Student: The target is the endoribonuclease YbeY from a candidate division WOR-3 bacterium, possibly just one domain of it. Its sequence is: MKIRVIEYGKVKLSPTFKKRIKNLLESLLRKENHRLEELNVIFTTDNRVKRINKTFLGKNKPTDVLSFNLDAVGEIYISVDTARKKAKEYGFDAEYEMARYCIHGLLHIIGYDHKDKSKASLMEKKEEEYLALWRNS

The binder is a nanobody, numbered sequentially along its chain, that starts as: QVQLVESGGGLVQAGGSLRLSCAASGFTEEPLLTYWYRQAPGKEREWVAAILLDGSFTEYADSVKGRFTISRDNAKNTVYLQMNSLKPEDTAVYYCYVLFGVSYWGQGTQVTVSA

Computed backbone of the complex, before any changes:
Amino acid sequence: MKIRVIEYGKVKLSPTFKKRIKNLLESLLRKENHRLEELNVIFTTDNRVKRINKTFLGKNKPTDVLSFNLDAVGEIYISVDTARKKAKEYGFDAEYEMARYCIHGLLHIIGYDHKDKSKASLMEKKEEEYLALWRNS
Amino acid sequence: QVQLVESGGGLVQAGGSLRLSCAASGFTEEPLLTYWYRQAPGKEREWVAAILLDGSFTEYADSVKGRFTISRDNAKNTVYLQMNSLKPEDTAVYYCYVLFGVSYWGQGTQVTVSA
Repeated sequence: MKIRVIEYGKVKLSPTFKKRIKNLLESLLRKENHRLEELNVIFTTDNRVKRINKTFLGKNKPTDVLSFNLDAVGEIYISVDTARKKAKEYGFDAEYEMARYCIHGLLHIIGYDHKDKSKASLMEKKEEEYLALWRNS
Repeated sequence: QVQLVESGGGLVQAGGSLRLSCAASGFTEEPLLTYWYRQAPGKEREWVAAILLDGSFTEYADSVKGRFTISRDNAKNTVYLQMNSLKPEDTAVYYCYVLFGVSYWGQGTQVTVSA
């Protein structure tokens, strides 16, 4: 199992943040007892995420995270620009918002969704659980 | 229509070199990561190397570090794997791979390293 945290474009993340993200996602996979051989989390710009996203999702939401999982490989794409805007708008820390996007993307990869009220409630509960791990790490 | 086409495989003596190519076409948006995998007879597929679209990130499996180099020429939409100091245990079918909505695999190119 290999987790990589990658920057693409004019995006810079602190080494501490990258290590914290890697540790969080390792803990998530272990607690969910899910097998991935590889997970690549790519932090990039709004423009890049929009270009990737135009092919796969109608978006009426700021789903500024895209995730793919096939053949034991996962890829998560995070818009740093959107995370910073949302954090400022809601008064959150930007790293907290980026962690939330990573958790959301990985939960989708391992099979959670929010297609009905029951599934959405479960996924939200899981998101809160892993965000608590982030805050205490 | 999306295609990944590998080339450059062949038979080589231990200690020799080969350069593999993976030509990509048909993507409506360029994938950010391209991977090389290999599969030896009777074994599970294993990851070999990865490269980011702008070349700023590369990574290698421990078994090939220092011997293999992944690179790309974006004008040609081609990713390369330079394999030096080849060993018999490098014998495998080599595949390029992209995950972009769904999995895209090339047909593979055979590399055979004789003792």

What is the site like?

Tutor: Target strands present hydrophobic Ile6, Tyr8, Ile42, Phe68, Leu70, Val73 and Tyr77 beside polar Arg4, Asn40 and Glu75. Helical residues Arg48, Arg51, Ile52 and Phe56 lie alongside, and a loop supplies Asp71. All structures and binding effects here are computed, with no experimental measurements behind them.

Student: Each step mutates the template, the best design so far. The first is S103R in CDR3, where the binder's serine hydrogen-bonds to the target's Asp71. What happens?

Tutor: Predicted affinity falls, and the model cannot place the binder reliably. Arginine might seem a natural partner for aspartate, but it may be too long for this spot.

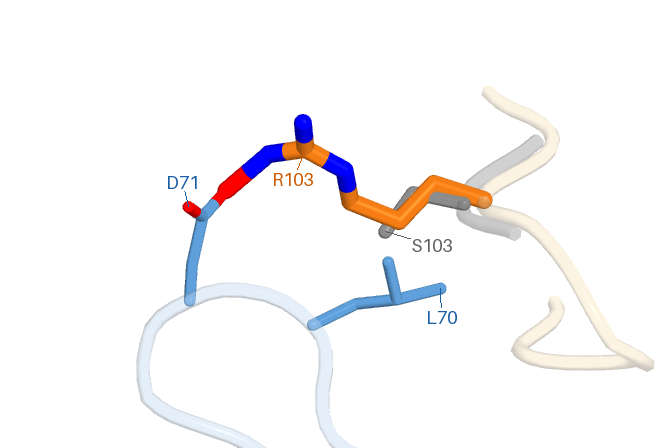
S103R near Leu70 and Asp71, with the old side chain gray, the new one orange and target residues blue. These views use one predicted model apiece and draw its polar contacts as dashes; the discussion ignores those that don't recur across predictions.

Student: What about F57W in CDR2? The phenylalanine lies against the target's Arg4 and Ile6.

Tutor: That is computed to be favorable, and it enters the template. Tryptophan keeps both partners, and its broader ring probably covers them better.

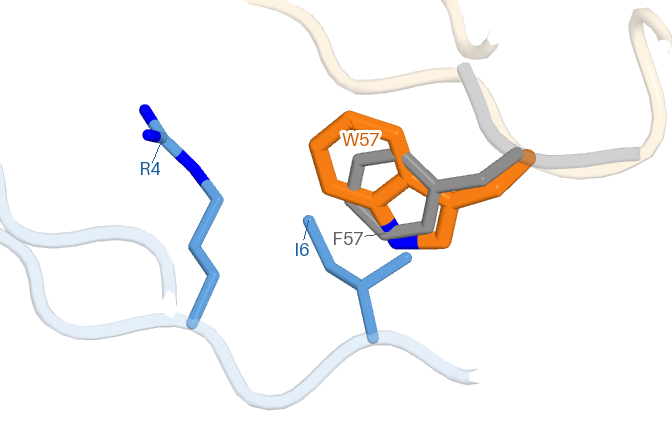
F57W beside the target's Arg4 and Ile6.

Student: Next come Y35D and L52Y. Tyr35 in CDR1 hydrogen-bonds to the target's Asn40 and Glu75, while Leu52 in CDR2 touches its Ile6 and Tyr8.

Tutor: The pair is far less likely to bind, by the model, and no dependable pose emerges. Aspartate would plausibly fall short of those hydrogen bonds and repel Glu75, though either mutation could be responsible.

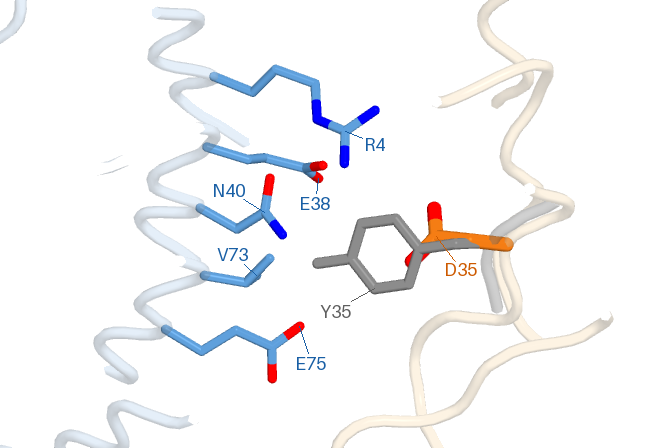
Y35D with target residues including Asn40 and Glu75.

Student: And E29K with L53V? Glu29 in CDR1 forms salt bridges to the target's Arg48 and Arg51, and Leu53 in CDR2 grazes Tyr8 and Arg48.

Tutor: Together they are computed to be unfavorable. Valine settles against Tyr8, but lysine puts a positive charge near Arg51. Trading attraction for repulsion is the likelier cause.

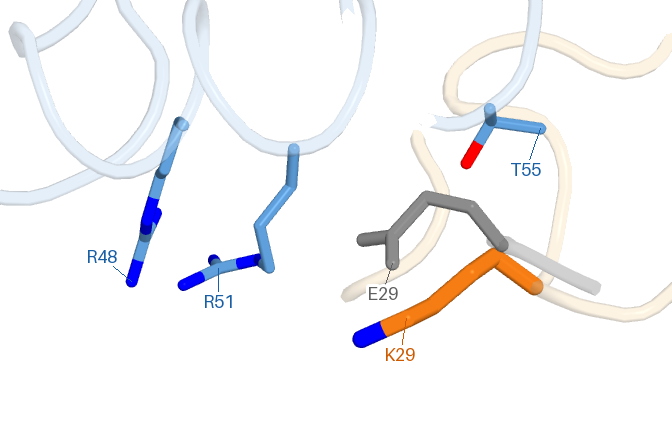
E29K facing the target's Arg48, Arg51 and Thr55.

Student: How do L52F and E59Y fare? Leu52 rests on Ile6 and Tyr8, and Glu59 in CDR2 pairs with the target's Lys2 and Arg4.

Tutor: Predicted affinity falls sharply, leaving the binder's placement uncertain. Tyrosine cannot form those salt bridges, which may matter, but the phenylalanine's effect cannot be separated out.

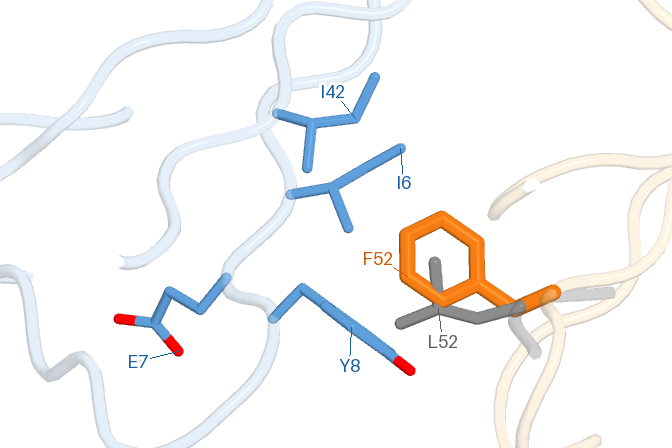
L52F near the target's Ile6, Tyr8 and Ile42.

Student: In CDR3, take L99F and F100Y. Leu99 contacts the target's Phe68, Leu70, Val73 and Glu75, and Phe100 meets Thr55 and Phe56.

Tutor: This design is less likely to bind, by the model. Tyr100 keeps the same partners, but Phe99 loses Val73 and Glu75. The binder also loses hydrogen bonds from Tyr37 and Ser103 and a contact from Val102, so the added bulk may shift it.

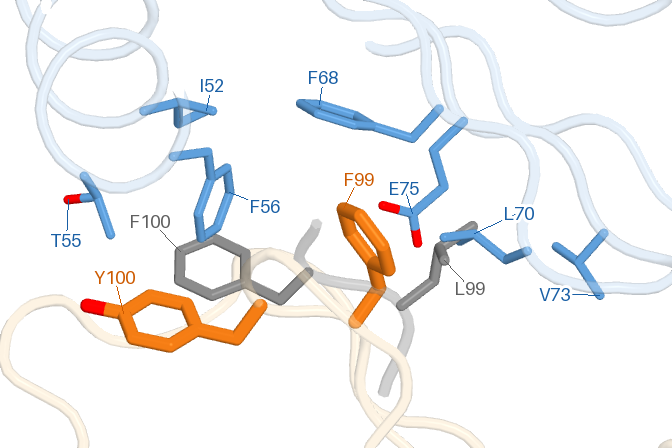
L99F and F100Y among target residues including Phe56, Phe68 and Leu70.

Student: The next step combines L53I, F100L and S103N. Leu53 skims Tyr8 and Arg48, Phe100 touches Thr55 and Phe56, and Ser103 bonds to Asp71.

Tutor: Predicted affinity rises, and all three are carried forward. Ile53 contacts Tyr8, while Leu100 reaches Ile52, Phe56, Phe68 and Tyr77. Asn103 only brushes Leu70, and Val102 loses its contact there. Leucine seems to fit the hydrophobic pocket better than a ring, though no mutation is isolated.

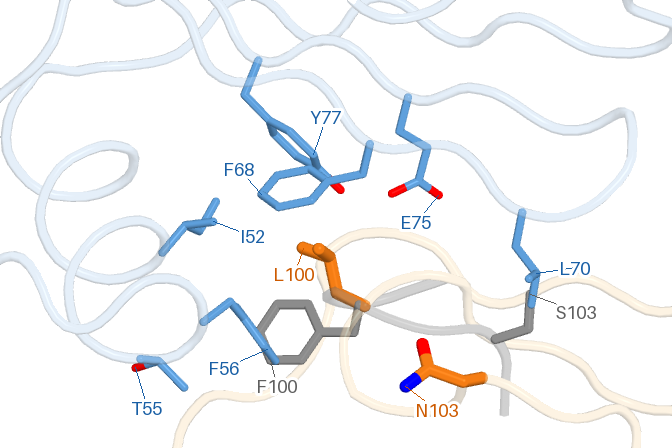
F100L and S103N with target residues including Ile52, Phe56, Leu70 and Tyr77.

Student: What of L32I and E59Q? Leu32 in CDR1 sits against the target's Tyr8, Arg48 and Tyr77, and Glu59 has a salt bridge to Arg4.

Tutor: They are computed to be strongly unfavorable. Isoleucine keeps the same neighbors, whereas glutamine hardly reaches Arg4. That suggests the negative charge at 59 matters, although isoleucine's different branching could contribute.

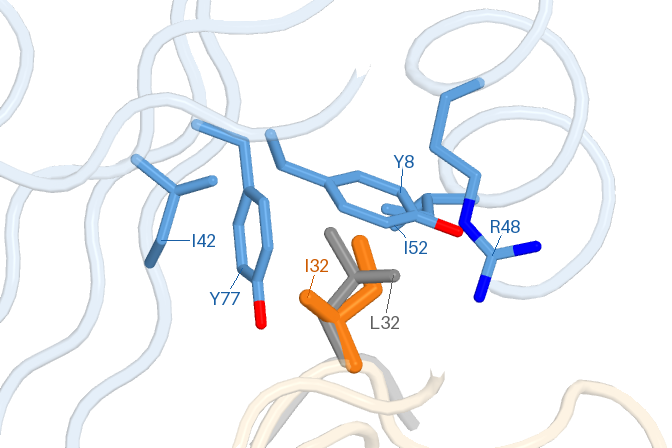
L32I near the target's Tyr8, Arg48 and Tyr77.

Student: Then L33K and Y97H? Leu33 in CDR1 touches the target's Ile6, Asn40 and Ile42, and Tyr97 in CDR3 touches Leu70.

Tutor: By the model, binding becomes much less likely, with no trustworthy arrangement of the complex. Burying lysine's charge beside two isoleucines could be costly, and histidine may suit Leu70 poorly.

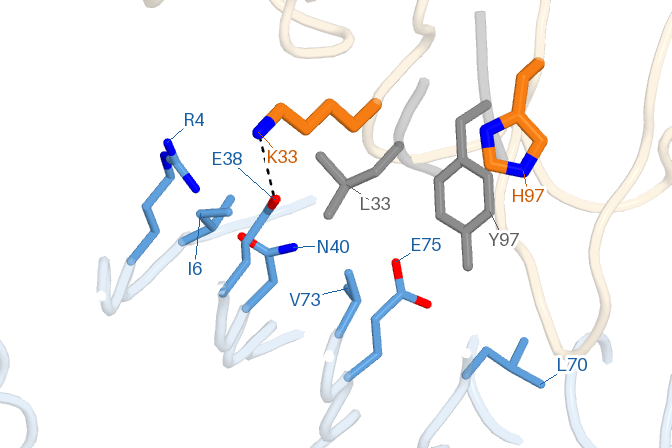
L33K and Y97H with target residues including Ile6, Asn40 and Leu70.

Student: Now W57F and N103D. Trp57 covers Arg4 and Ile6, and Asn103 lightly touches Leu70.

Tutor: Predicted affinity falls. Both new residues keep the old partners, and Glu59 even gains a salt bridge to Lys2, so the contacts don't explain it. The result does agree with the earlier preference for tryptophan at 57.

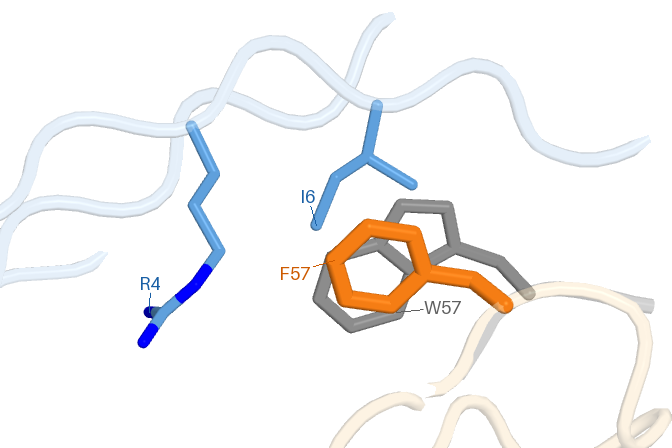
W57F against the target's Arg4 and Ile6.

Student: What about L52W, W57M and N103V? Leu52 meets Ile6 and Tyr8, Trp57 meets Arg4 and Ile6, and Asn103 grazes Leu70.

Tutor: The trio is computed to be highly unfavorable, and the pose is unresolved. Losing the ring at 57 may contribute, but three simultaneous mutations leave the cause open.

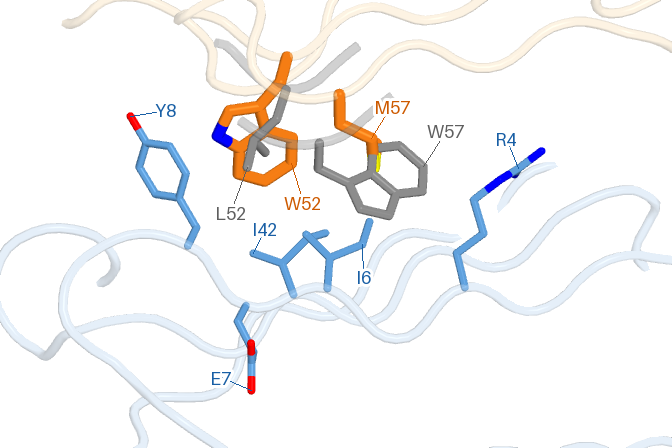
L52W and W57M near the target's Arg4, Ile6, Tyr8 and Ile42.

Student: And D54W with L100W? Asp54 in CDR2 lies against Tyr8, and Leu100 sits among Ile52, Phe56, Phe68 and Tyr77.

Tutor: Predicted affinity drops steeply, and the model finds no convincing placement. Tryptophan may overfill the pocket around 100, or be unwelcome at 54.

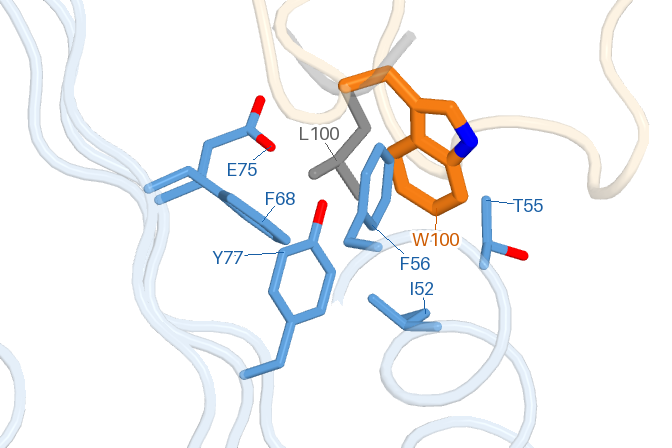
L100W with target residues including Ile52, Phe56, Phe68 and Tyr77.

Student: Next are D54F and Y97F, where Asp54 contacts Tyr8 and Tyr97 contacts Leu70.

Tutor: That design is far less likely to bind, by the model. Phe97 touches both Leu70 and Val73, while Phe54 makes only a glancing contact with Tyr8. Aspartate may help shape the CDR2 turn, though the contacts alone don't account for so large a loss.

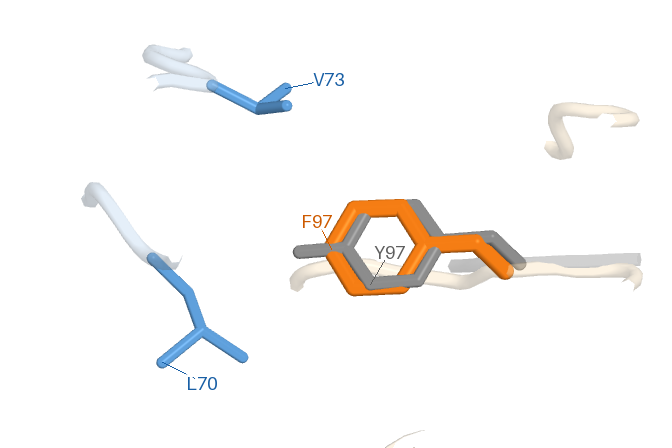
Y97F beside the target's Leu70 and Val73.

Student: How about L32F, Y97R and L100Y? Leu32 touches Tyr8, Arg48 and Tyr77, Tyr97 touches Leu70, and Leu100 occupies the pocket by Phe56.

Tutor: Predicted affinity falls a long way. Phe32 exchanges Arg48 for Ile42, Arg97 exchanges Leu70 for Val73, and Tyr100 retains only Phe56. A ring again seems to fit poorly at 100, but all three may contribute.

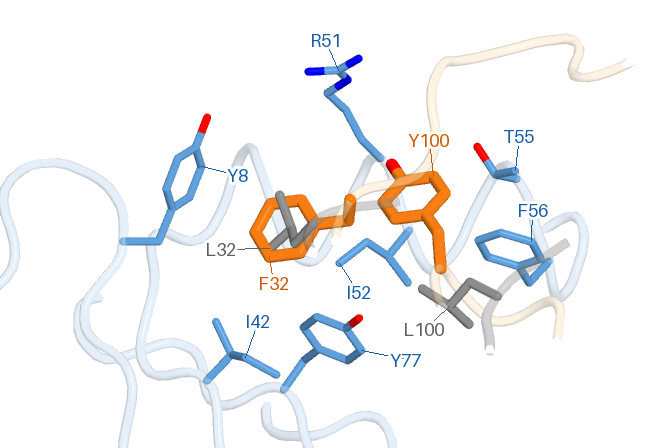
L32F and L100Y with target residues including Tyr8, Ile42, Phe56 and Tyr77.

Student: Now L52W with Y97V. Leu52 still rests on Ile6 and Tyr8, and Tyr97 on Leu70.

Tutor: This is computed to be favorable, and both join the template. Trp52 adds Ile42 to its partners, while Val97 only skims Leu70. In CDR1, Phe27 gains Phe56, and Glu29 and Glu30 gain contacts with Arg48. Leu33 loses Ile6 and Ile42, and Trp47 loses Arg4. The binder appears to resettle, so the earlier loss involving L52W probably reflects its accompanying mutations.

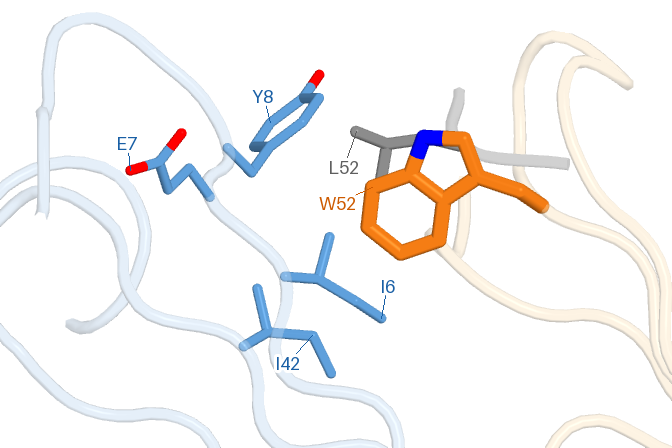
L52W over the target's Ile6, Tyr8 and Ile42.

Student: What do E30D and L33I do? Glu30 has a backbone hydrogen bond with Arg48, and Leu33 now contacts Asn40 and Glu75.

Tutor: Predicted affinity is essentially unchanged, so the template stays. Both positions keep their contacts, as might be expected of conservative swaps, although Leu99 loses Phe68.

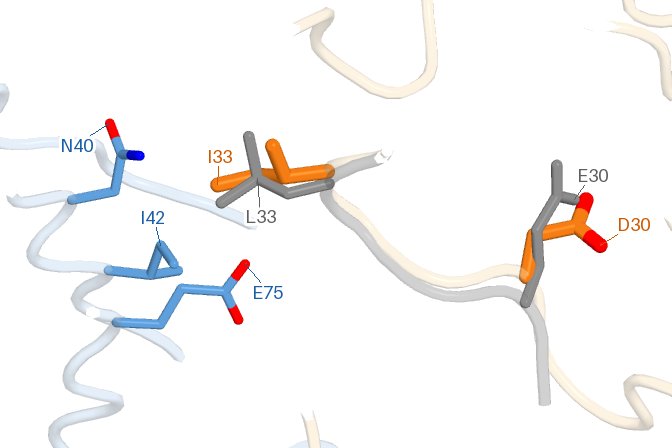
L33I and E30D, with the target's Asn40, Ile42 and Glu75.

Student: And E30D with T34M? Glu30 has that backbone bond, and Thr34 in CDR1 has no consistent target contact.

Tutor: The design is about as likely to bind, by the model, and is not adopted. Asp30 keeps the bond, Met34 stays clear of the target, and Glu29 loses a contact with Thr55. Neither side chain seems to do much at the interface.

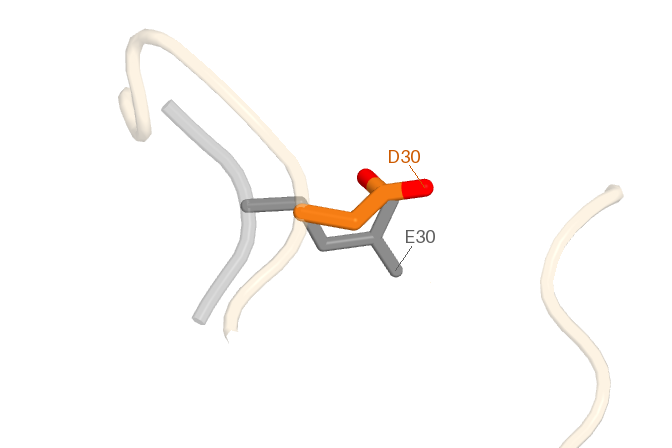
E30D, with no target residue near enough to draw.

Student: What about E30D with V102P? Glu30 bonds to Arg48 as before, and Val102 in CDR3 has no lasting contact.

Tutor: Predicted affinity rises, and both are kept. Asp30 preserves the bond, Pro102 brushes Phe56, and framework Arg45 gains Leu70, while Glu29 loses Thr55. Since E30D appears in two neutral steps, proline is the likelier contributor, perhaps by stiffening CDR3.

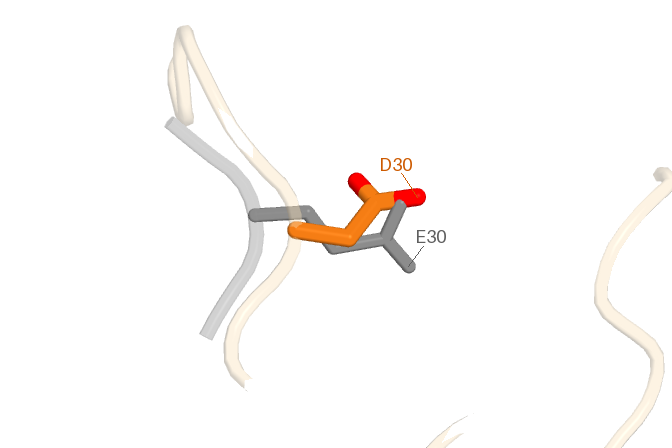
E30D, shown without target residues because none lies close enough.

Student: Which design is best overall?

Tutor: That last one, carrying E30D, L52W, L53I, F57W, Y97V, F100L, V102P and S103N. It is far more likely to bind than the start, by the model, and its predicted interface is confident. Its sequence is: QVQLVESGGGLVQAGGSLRLSCAASGFTEDPLLTYWYRQAPGKEREWVAAIWIDGSWTEYADSVKGRFTISRDNAKNTVYLQMNSLKPEDTAVYYCVVLLGPNYWGQGTQVTVSA

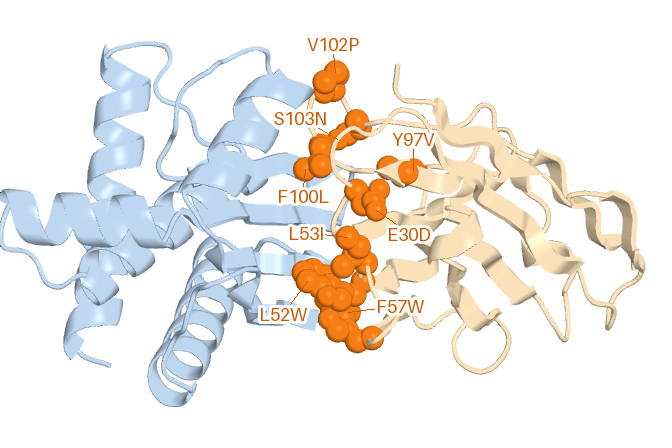
The final complex, with the target pale blue, the binder pale orange and the mutated side chains as orange spheres.

Student: So what does this target want from a binder?

Tutor: The predictions favor broad rings over its strands, with the binder's Trp57 on Arg4 and Ile6, and Trp52, alongside Val97, on Ile6, Tyr8 and Ile42. They favor leucines at binder positions 32, 99 and 100, which meet the target's Tyr8, Leu70 and Val73, and the pocket by Phe56, respectively. Binder Glu29 and Glu59 supply negative charge for the target's arginines, and Tyr35 hydrogen-bonds to Asn40 and Glu75. Proline appears to suit 102.

They disfavor arginine at 103 and designs that remove those glutamates or Tyr35, put lysine at 33, or place rings at 54, 99 or 100. Most of these mutations come in combinations, so the preference at any single position remains an inference.